# Recognition of a DUF4178 domain-containing protein by a minibinder

The target is a DUF4178 domain-containing protein from Bacteroidota.

Target sequence: MKGEEIIGSCIGKPLYGGKIQSFVLNGELIDKINVTFLKFDKWIRIVSTDEITTVEHEDNSFDKINSYGDDEFFYPIEKIEIDFSDFKKYKGKELLKWKELVWKNDNKMSFGINLYFENDLNLIIHNETIPDNNNKYIFENNLPKDLIEK

Starting binder: MSEEREELAEKLVEKYVYQGKLEDKVRENGLEDEGDEVEEVIRELAAADDPEEVYEVFKRFGKEVVRRRR

In silico complex, binder last:
């Protein structure tokens, strides 16, 4: 996993909100959760791809709205709760700890992260390599099949 | 699968490969190892046997070019 120090700096801080960046190809939604952004004291960017989980600082304002133009590749950014209403419960809750999600048969292969919040709330962000290599959310402490915490 | 998808696949190849926009797209997203990404896409397109496979290459490319941003 990359960015352990970045997610670790969020422990004890409340989650203020989150955004997703989707991928749309010529009007067809390809990936709803291509990139996840979470705001603690600062924005962080979370991606699970290529058997690596990466957390980075993000300095983007997100005030811009991408529009269709003459480019077939669009990456609209929206608040997470617009399509994932369960996310609303997490606003204002402090991050308590985190665990990397790895494949049970090879712990070098990383497929996501489990975020532990106040009031027994969990947000799991994970990559379903099959069928679509898309990121998904789980709003409870229920690990995806064949993944374990490291 | 549809005529619409076949036309889109042809349009994407014309624009991004023959008109050279693929390299611009990789550069716009800040991939400093852009040679590797461009070569991978070209290799996948060369191995594609029909418009559906071409379209799948562009789907994968579109996801990863943003995910791998540096």
């Amino acid at each position: 996993m990359k960015g352990e120090e970045i997610i670790g700096s969020c422990i004890g801080k409340p989650l203020y909100g989150g955004k997703i960046q989707s991928f749309v190809l010529n009007g067809e939604l390809i990936d709803k959760i291509n990139v996840t952004f979470l705001k603690f004291d600062k924005w962080i960017r979370i991606v699970s791809t290529d058997e690596i989980t990466t957390v980075e600082h993000e300095d983007n304002s997100f005030d811009k709205i991408n529009s269709y133009g003459d480019d077939e590749f669009f990456y609209p950014i929206e608040k997470i709760e617009i399509d994932f209403s369960d996310f609303k419960k997490y606003k204002g809750k402090e991050l308590l700890k985190w665990k990397e999600l790895v494949w049970k048969n090879d712990n070098k292969m990383s497929f996501g992260i489990n975020l532990y919040f106040e009031n027994d709330l969990n947000l799991i962000i994970h990559n379903e390599t099959i069928p679509d290599n898309n990121n998904k959310y789980i709003f409870e402490n229920n690990l995806p099949k064949d993944l374990i915490e490291k | 699968m549809s005529e619409e998808r076949e036309e889109l696949a042809e349009k994407l190849v014309e624009k991004y490969v023959y008109q050279g926009k693929l390299e611009d797209k990789v550069r716009e997203n800040g991939l400093e190892d852009e040679g590797d990404e461009v070569e991978e896409v070209i290799r996948e397109l060369a191995a594609a046997d029909d418009p559906e496979e071409v379209y799948e290459v562009f789907k994968r490319f579109g996801k990863e070019v943003v995910r791998r941003r540096r």

All structures and binding effects here are computational predictions, not experimental measurements.

## His5 and Pro59

With histidine in place of the binder's Arg5 and proline in place of Lys59, the predicted outcome is a large loss of binding. In the starting design, which remains the incumbent, Arg5 forms a salt bridge with target Glu28 and Lys59 rests against target Ile30. The variant cannot be placed reliably. Histidine is mostly uncharged, and proline probably distorts helix 4.

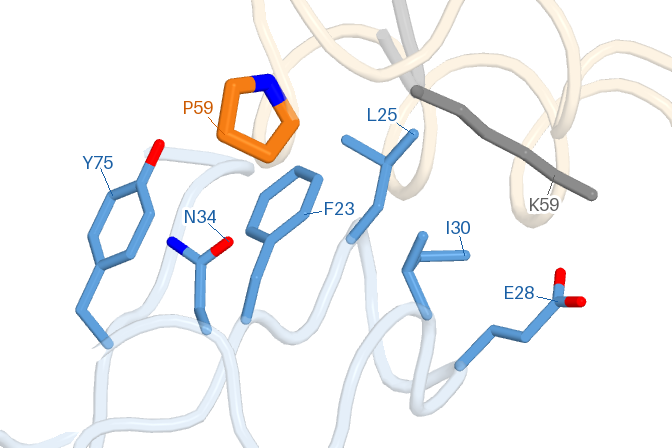
Proline in place of Lys59, overlaid on the incumbent's pose near target Ile30, with the old side chain gray, the new one orange and target residues blue. Each close-up shows one of several predicted models, with close polar atoms joined by dashes; some don't hold up in repeat predictions, and the text doesn't count them.

## Arg36 and Lys64

Under arginine in place of Asp36 and lysine in place of Glu64, the modelled interface becomes stronger. Loop position 36 makes no lasting contact. Glu64 hydrogen-bonds to target Thr49 and Asn133 but lies near negatively charged target Asp50. Lysine gives up those bonds and only grazes Asp50, so relief of repulsion may explain the gain. This variant becomes the incumbent.

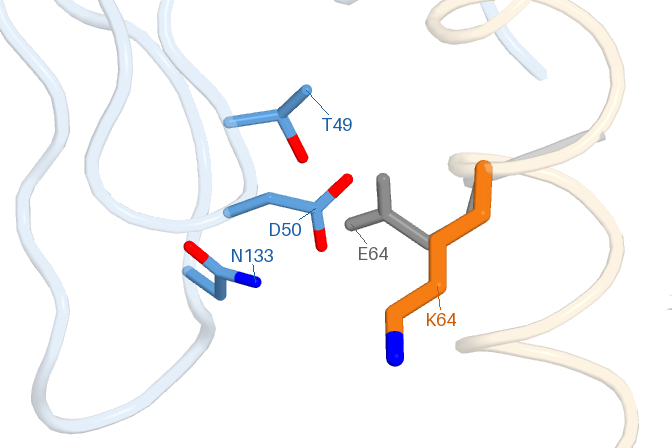
Lysine in place of Glu64, with target Thr49, Asp50 and Asn133.

## Ile26 and Gly66

Isoleucine in place of Val26, with glycine in place of Val66, likely makes a poorer binder than the incumbent. Position 26 stays off the interface. Gly66 trades valine's packing on target Tyr75 and backbone bond to target Arg45 for a backbone bond to target Gln21. Binder Lys15 and Tyr16 also lose hydrogen bonds to the target's 70–72 loop, which may contribute.

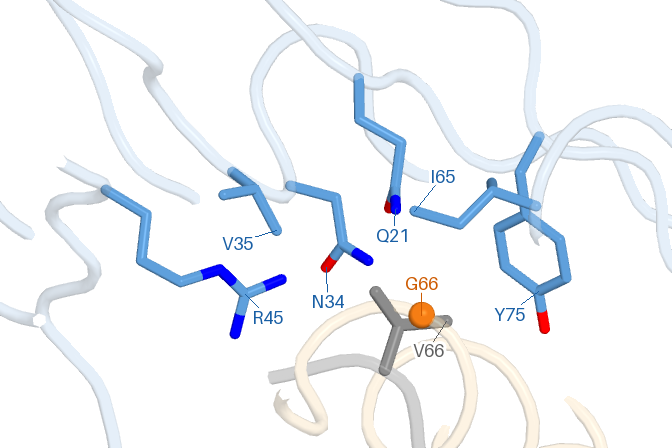
Glycine in place of Val66, with target Gln21, Arg45 and Tyr75.

## Lys5, Arg11, Leu37 and Gly66

With lysine in place of Arg5, arginine in place of Lys11, leucine in place of Glu37 and glycine in place of Val66, the variant is predicted to bind more strongly. Lys5 preserves the bridge to target Glu28, Arg11 brushes target Asn26, and Leu37 makes no steady contact. This time the Gly66 backbone bonds to both target Gln21 and Arg45, while binder Val65 covers target Tyr75. Glycine's effect seems to depend on context, and no single change can take the credit. All four pass into the new incumbent.

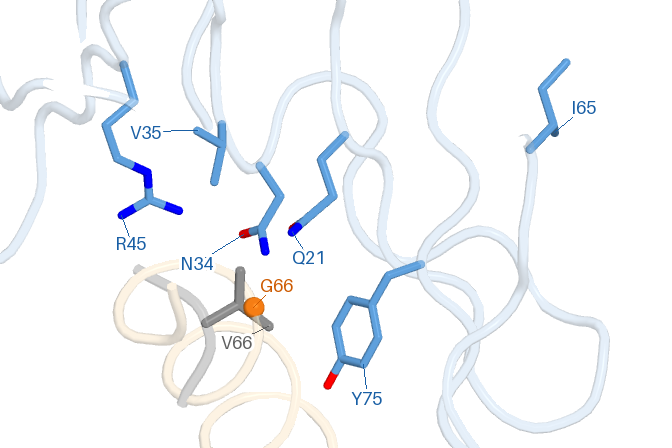
Glycine in place of Val66, with target Gln21, Asn34, Arg45 and Tyr75.

## Leu25 and Arg38

The computed outcome of leucine in place of Lys25 and arginine in place of Val38 is a loss of binding. In helix 2, leucine keeps lysine's packing against target Phe73 but cannot pair with target Asp71. That missing salt bridge is a plausible cause, although Arg38, away from the interface, could disturb the fold.

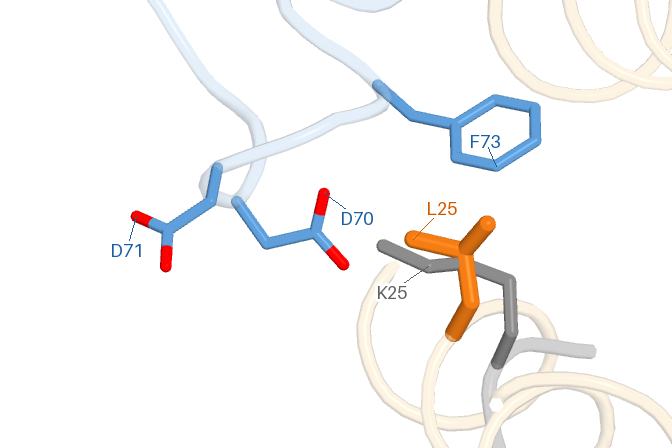
Leucine in place of Lys25, with target Asp70, Asp71 and Phe73.

## Thr12 and Met55

Under threonine in place of Leu12 and methionine in place of Tyr55, the interface is expected to become much weaker. The shorter threonine loses leucine's packing against target Glu72. Tyr55 lies against target Leu25 and hydrogen-bonds to target Glu28, whereas methionine, lacking both ring and hydroxyl, only skims that surface.

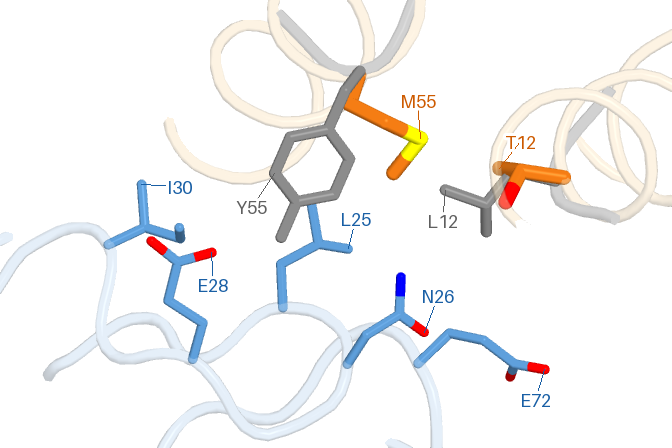
Methionine in place of Tyr55 and threonine in place of Leu12, with target Leu25, Glu28 and Glu72.

## Gln12, Arg15, Gln67 and Phe68

Glutamine in place of both Leu12 and Arg67, arginine in place of Lys15 and phenylalanine in place of Arg68 likely make a far poorer binder. Arg15 retains the salt bridge to target Glu72, but Gln12 scarcely reaches that residue. Gln67 still packs against target Asn34, Val47 and Thr49, yet being neutral it forfeits the bridge to target Asp31. Position 68 stays marginal, so the losses at 12 and 67 seem the likelier causes.

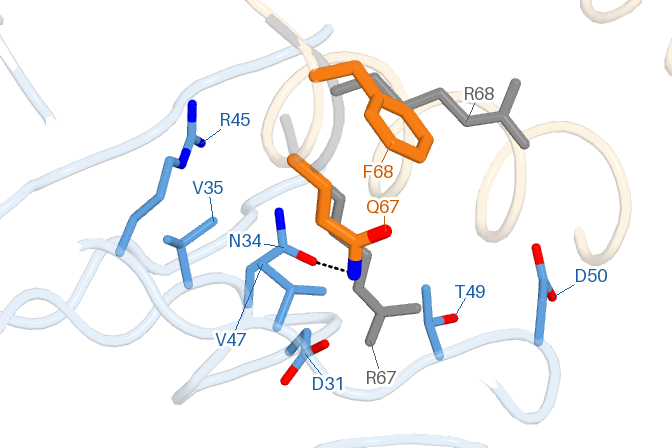
Glutamine in place of Arg67 and phenylalanine in place of Arg68, with target Asp31, Asn34, Arg45 and Asp50.

## Arg5, Asn16, Asn55 and Asn62

With arginine in place of Lys5 and asparagine in place of Tyr16, Tyr55 and Gly62, the variant is predicted to bind far less strongly. No dependable pose emerges. Tyr16's ring against target Phe73 and Tyr55's against target Leu25 are both gone. A side chain at 62 may also crowd the spot where glycine's backbone bonds to target Tyr75.

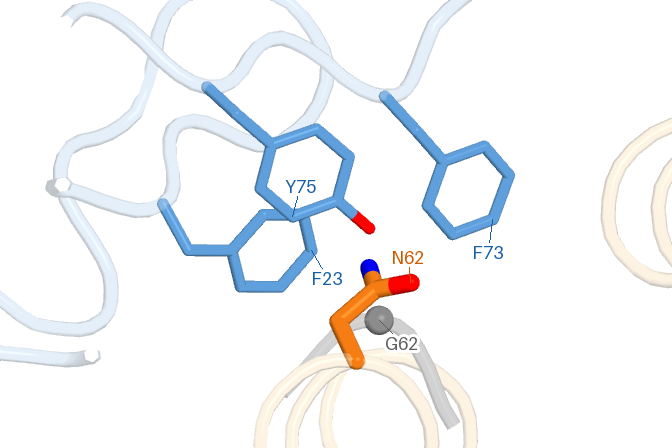
Asparagine in place of Gly62, overlaid on the incumbent's pose near target Phe23, Phe73 and Tyr75.

## Asp12, Trp55, Leu61 and Ile70

For aspartate in place of Leu12, tryptophan in place of Tyr55, leucine in place of Phe61 and isoleucine in place of Arg70, the predicted outcome is a large loss of binding. Trp55 keeps the packing on target Leu25 without the bond to target Glu28. Leu61 still meets target Phe73, and position 70 stays free. Asp12 loses contact with target Glu72, perhaps repelled by it, and binder Lys15 and Tyr16 lose their bonds to that glutamate.

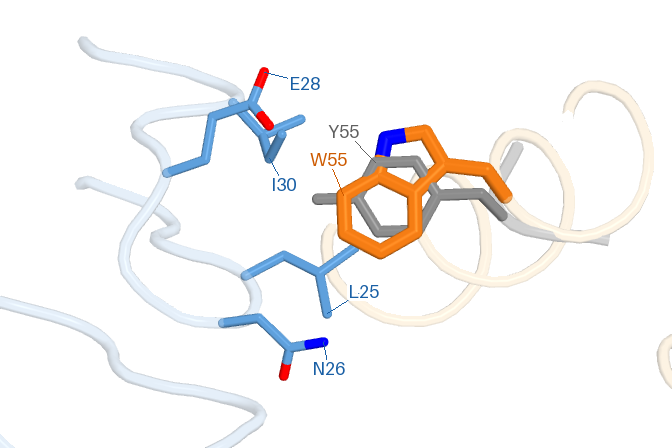
Tryptophan in place of Tyr55, with target Leu25, Asn26 and Glu28.

## Met59, Thr61, Tyr63 and Ala66

Under methionine in place of Lys59, threonine in place of Phe61, tyrosine in place of Lys63 and alanine in place of Gly66, the modelled interface weakens greatly. Met59 and Thr61 keep their partners, target Ile30 and Phe73. Tyr63 packs but loses lysine's hydrogen bonds to target Asn34, Asp132 and Asn134, plausibly the main cost. Ala66 exchanges the bond to target Gln21 for packing on target Tyr75.

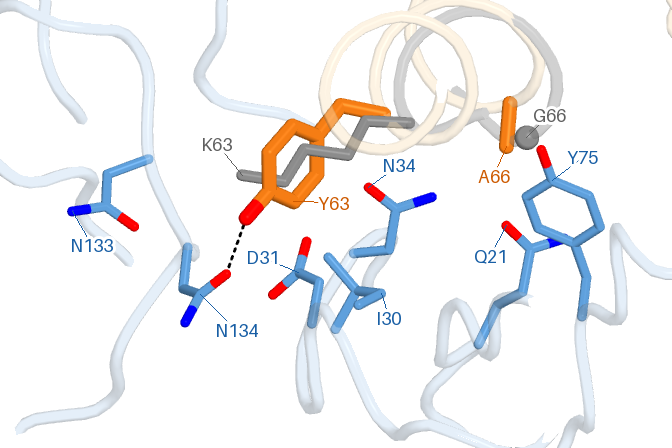
Tyrosine in place of Lys63 and alanine in place of Gly66, with target Gln21, Asp31, Asn34 and Asn134.

## Arg12 and Thr16

Arginine in place of Leu12, with threonine in place of Tyr16, likely makes a much poorer binder. The original pair in helix 1 holds target Glu72 and Phe73, but neither replacement keeps a steady contact, and binder Lys15 loses its salt bridge. Even a charge complementary to Glu72 apparently fails to substitute for that packing.

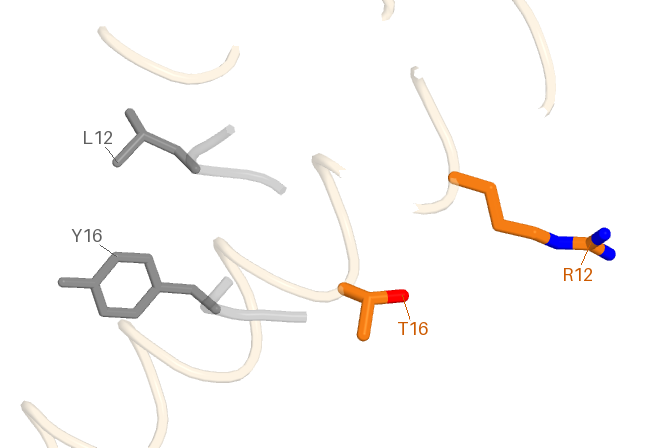
Threonine in place of Tyr16 and arginine in place of Leu12, with the old binder overlaid on the new pose and no target residue near enough to draw.

## Val55, Leu58, Ala62 and Leu66

With valine in place of Tyr55, leucine in place of both Phe58 and Gly66, and alanine in place of Gly62, predicted binding is far weaker. The variant's placement is uncertain. Valine cannot supply Tyr55's hydrogen bond, while Phe58 has only light contacts to lose. Bulk at both glycines may hold helix 4 away from its hydrogen-bond partners, target Gln21, Arg45 and Tyr75.

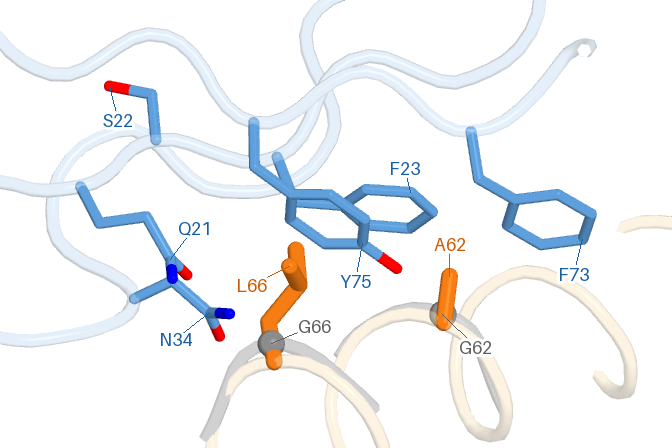
Leucine in place of Gly66 and alanine in place of Gly62, overlaid on the incumbent's pose near target Gln21, Phe23 and Tyr75.

## Asn8, Arg15, Met55 and Pro62

The computed outcome of asparagine in place of Leu8, arginine in place of Lys15, methionine in place of Tyr55 and proline in place of Gly62 is a large loss of binding. Again no pose is trustworthy. Proline probably bends helix 4 where it meets target Tyr75, compounding the removal of Tyr55 and of the leucine resting on target Asn26.

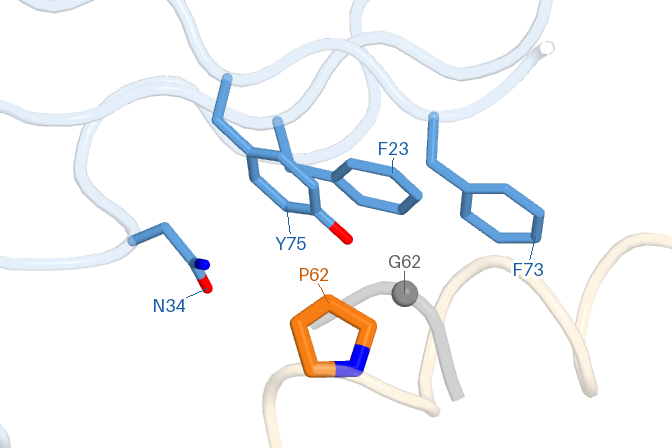
Proline in place of Gly62, overlaid on the incumbent's pose near target Phe23, Phe73 and Tyr75.

## Gln63 and His67

Under glutamine in place of Lys63 and histidine in place of Arg67, the interface is expected to become much weaker. The binder shifts: Gln63 occupies Arg67's former site on target Asn34, Val47 and Thr49, while His67 moves to target Arg45 and Glu56. The two long cations, one helical turn apart, appear to set the helix's register near target Asp31.

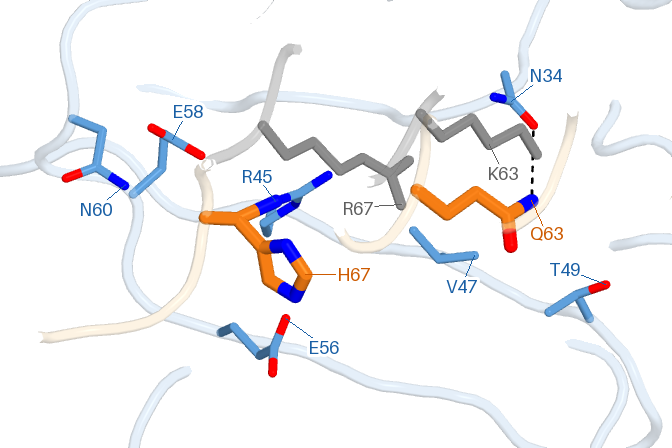
Histidine in place of Arg67 and glutamine in place of Lys63, with the old binder overlaid on the new pose near target Asn34, Arg45 and Glu56.

## Asp18, Leu38, Ile65 and Val66

Aspartate in place of Tyr18, leucine in place of Val38, isoleucine in place of Val65 and valine in place of Gly66 likely make a poorer binder. Positions 18 and 38 stay off the interface. Val66 takes over target Tyr75 from position 65 but loses the bond to target Gln21, and binder Lys63 loses its bond to target Asn34. Those losses may outweigh the packing.

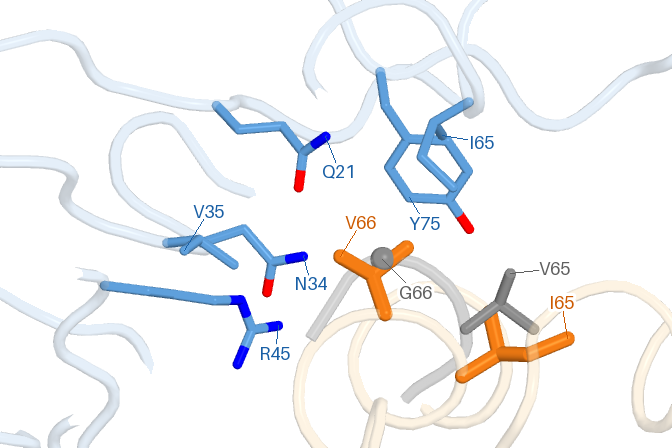
Valine in place of Gly66 and isoleucine in place of Val65, with target Gln21, Asn34 and Tyr75.

## Glu36 and Leu65

With glutamate in place of Arg36 and leucine in place of Val65, the variant is predicted to bind about as strongly as the incumbent, which is retained. Position 36 remains out of contact, and Leu65 only brushes target Tyr75. Neither the charge at 36 nor close packing at 65 seems essential.

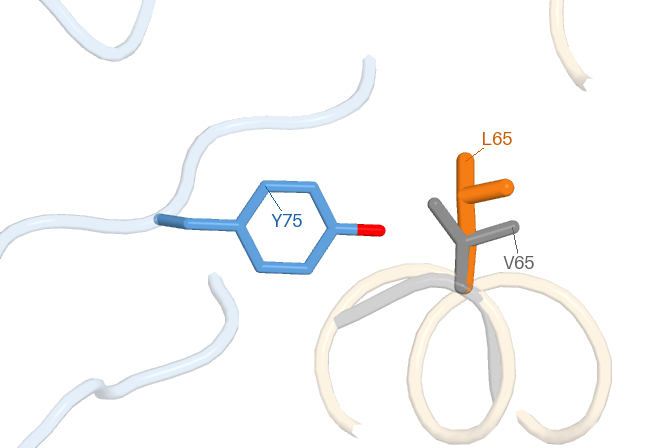
Leucine in place of Val65, with target Tyr75.

## Ala8, Leu25, Asp30 and Leu68

For alanine in place of Leu8, leucine in place of both Lys25 and Arg68, and aspartate in place of Gly30, the modelled outcome is a loss of binding. Ala8 hardly reaches target Asn26, and Leu25 again sacrifices the bridge to target Asp71, both plausible costs. Asp30 and Leu68 make no lasting contact.

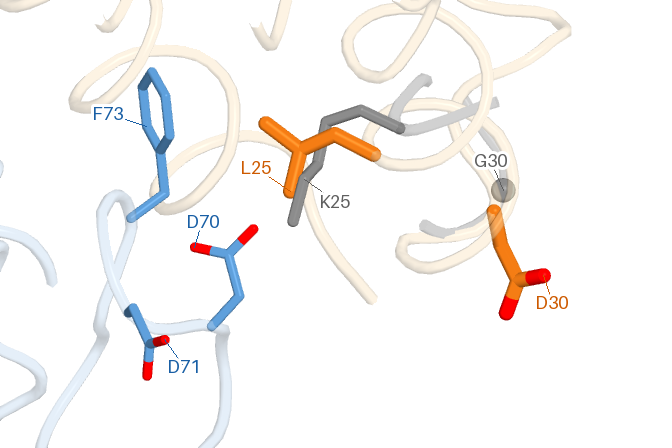
Leucine in place of Lys25 and aspartate in place of Gly30, with target Asp70, Asp71 and Phe73.

## What the target wants from a binder

The best design by prediction carries Lys5, Arg11, Arg36, Leu37, Lys64 and Gly66, and its interface is modelled with confidence.

Final binder: MSEEKEELAERLVEKYVYQGKLEDKVRENGLEDEGRLVEEVIRELAAADDPEEVYEVFKRFGKKVGRRRR

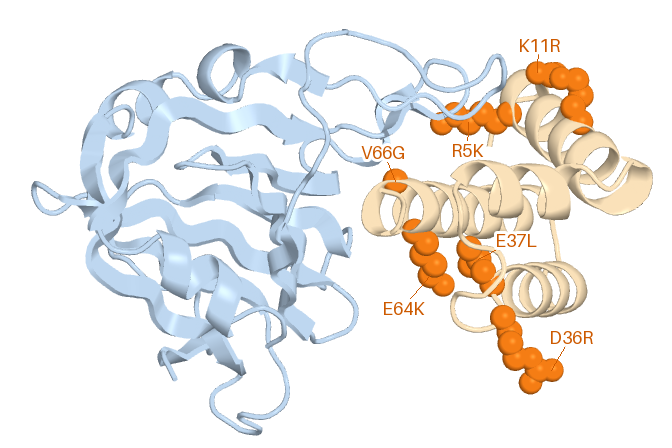
The final complex, with the target pale blue, the binder pale orange and side chains that differ from the start as orange spheres.

Because every variant combines changes, preferences at single positions are inferences. The predictions favor a binder whose helix 4 lies close against the target's strands, with glycine at 62 and, in this design, at 66. Lys63 and Arg67 supply long, cationic hydrogen-bond donors around target Asp31 and Asn34. Tyr55 offers a ring to target Leu25 and a hydroxyl to target Glu28.

On helix 1, the predictions favor Leu8 against target Asn26, with Leu12 and Tyr16 against target Glu72 and Phe73. Positive side chains at 5, 15 and 25 pair with target Glu28, Glu72 and Asp71, respectively. Positions 36 and 65 appear tolerant.

They disfavor polar or charged residues at 12, replacement of either interface tyrosine, a side chain at 62, proline within helix 4, loss of charge at 25, 63 or 67, and probably an acidic residue at 64 beside target Asp50.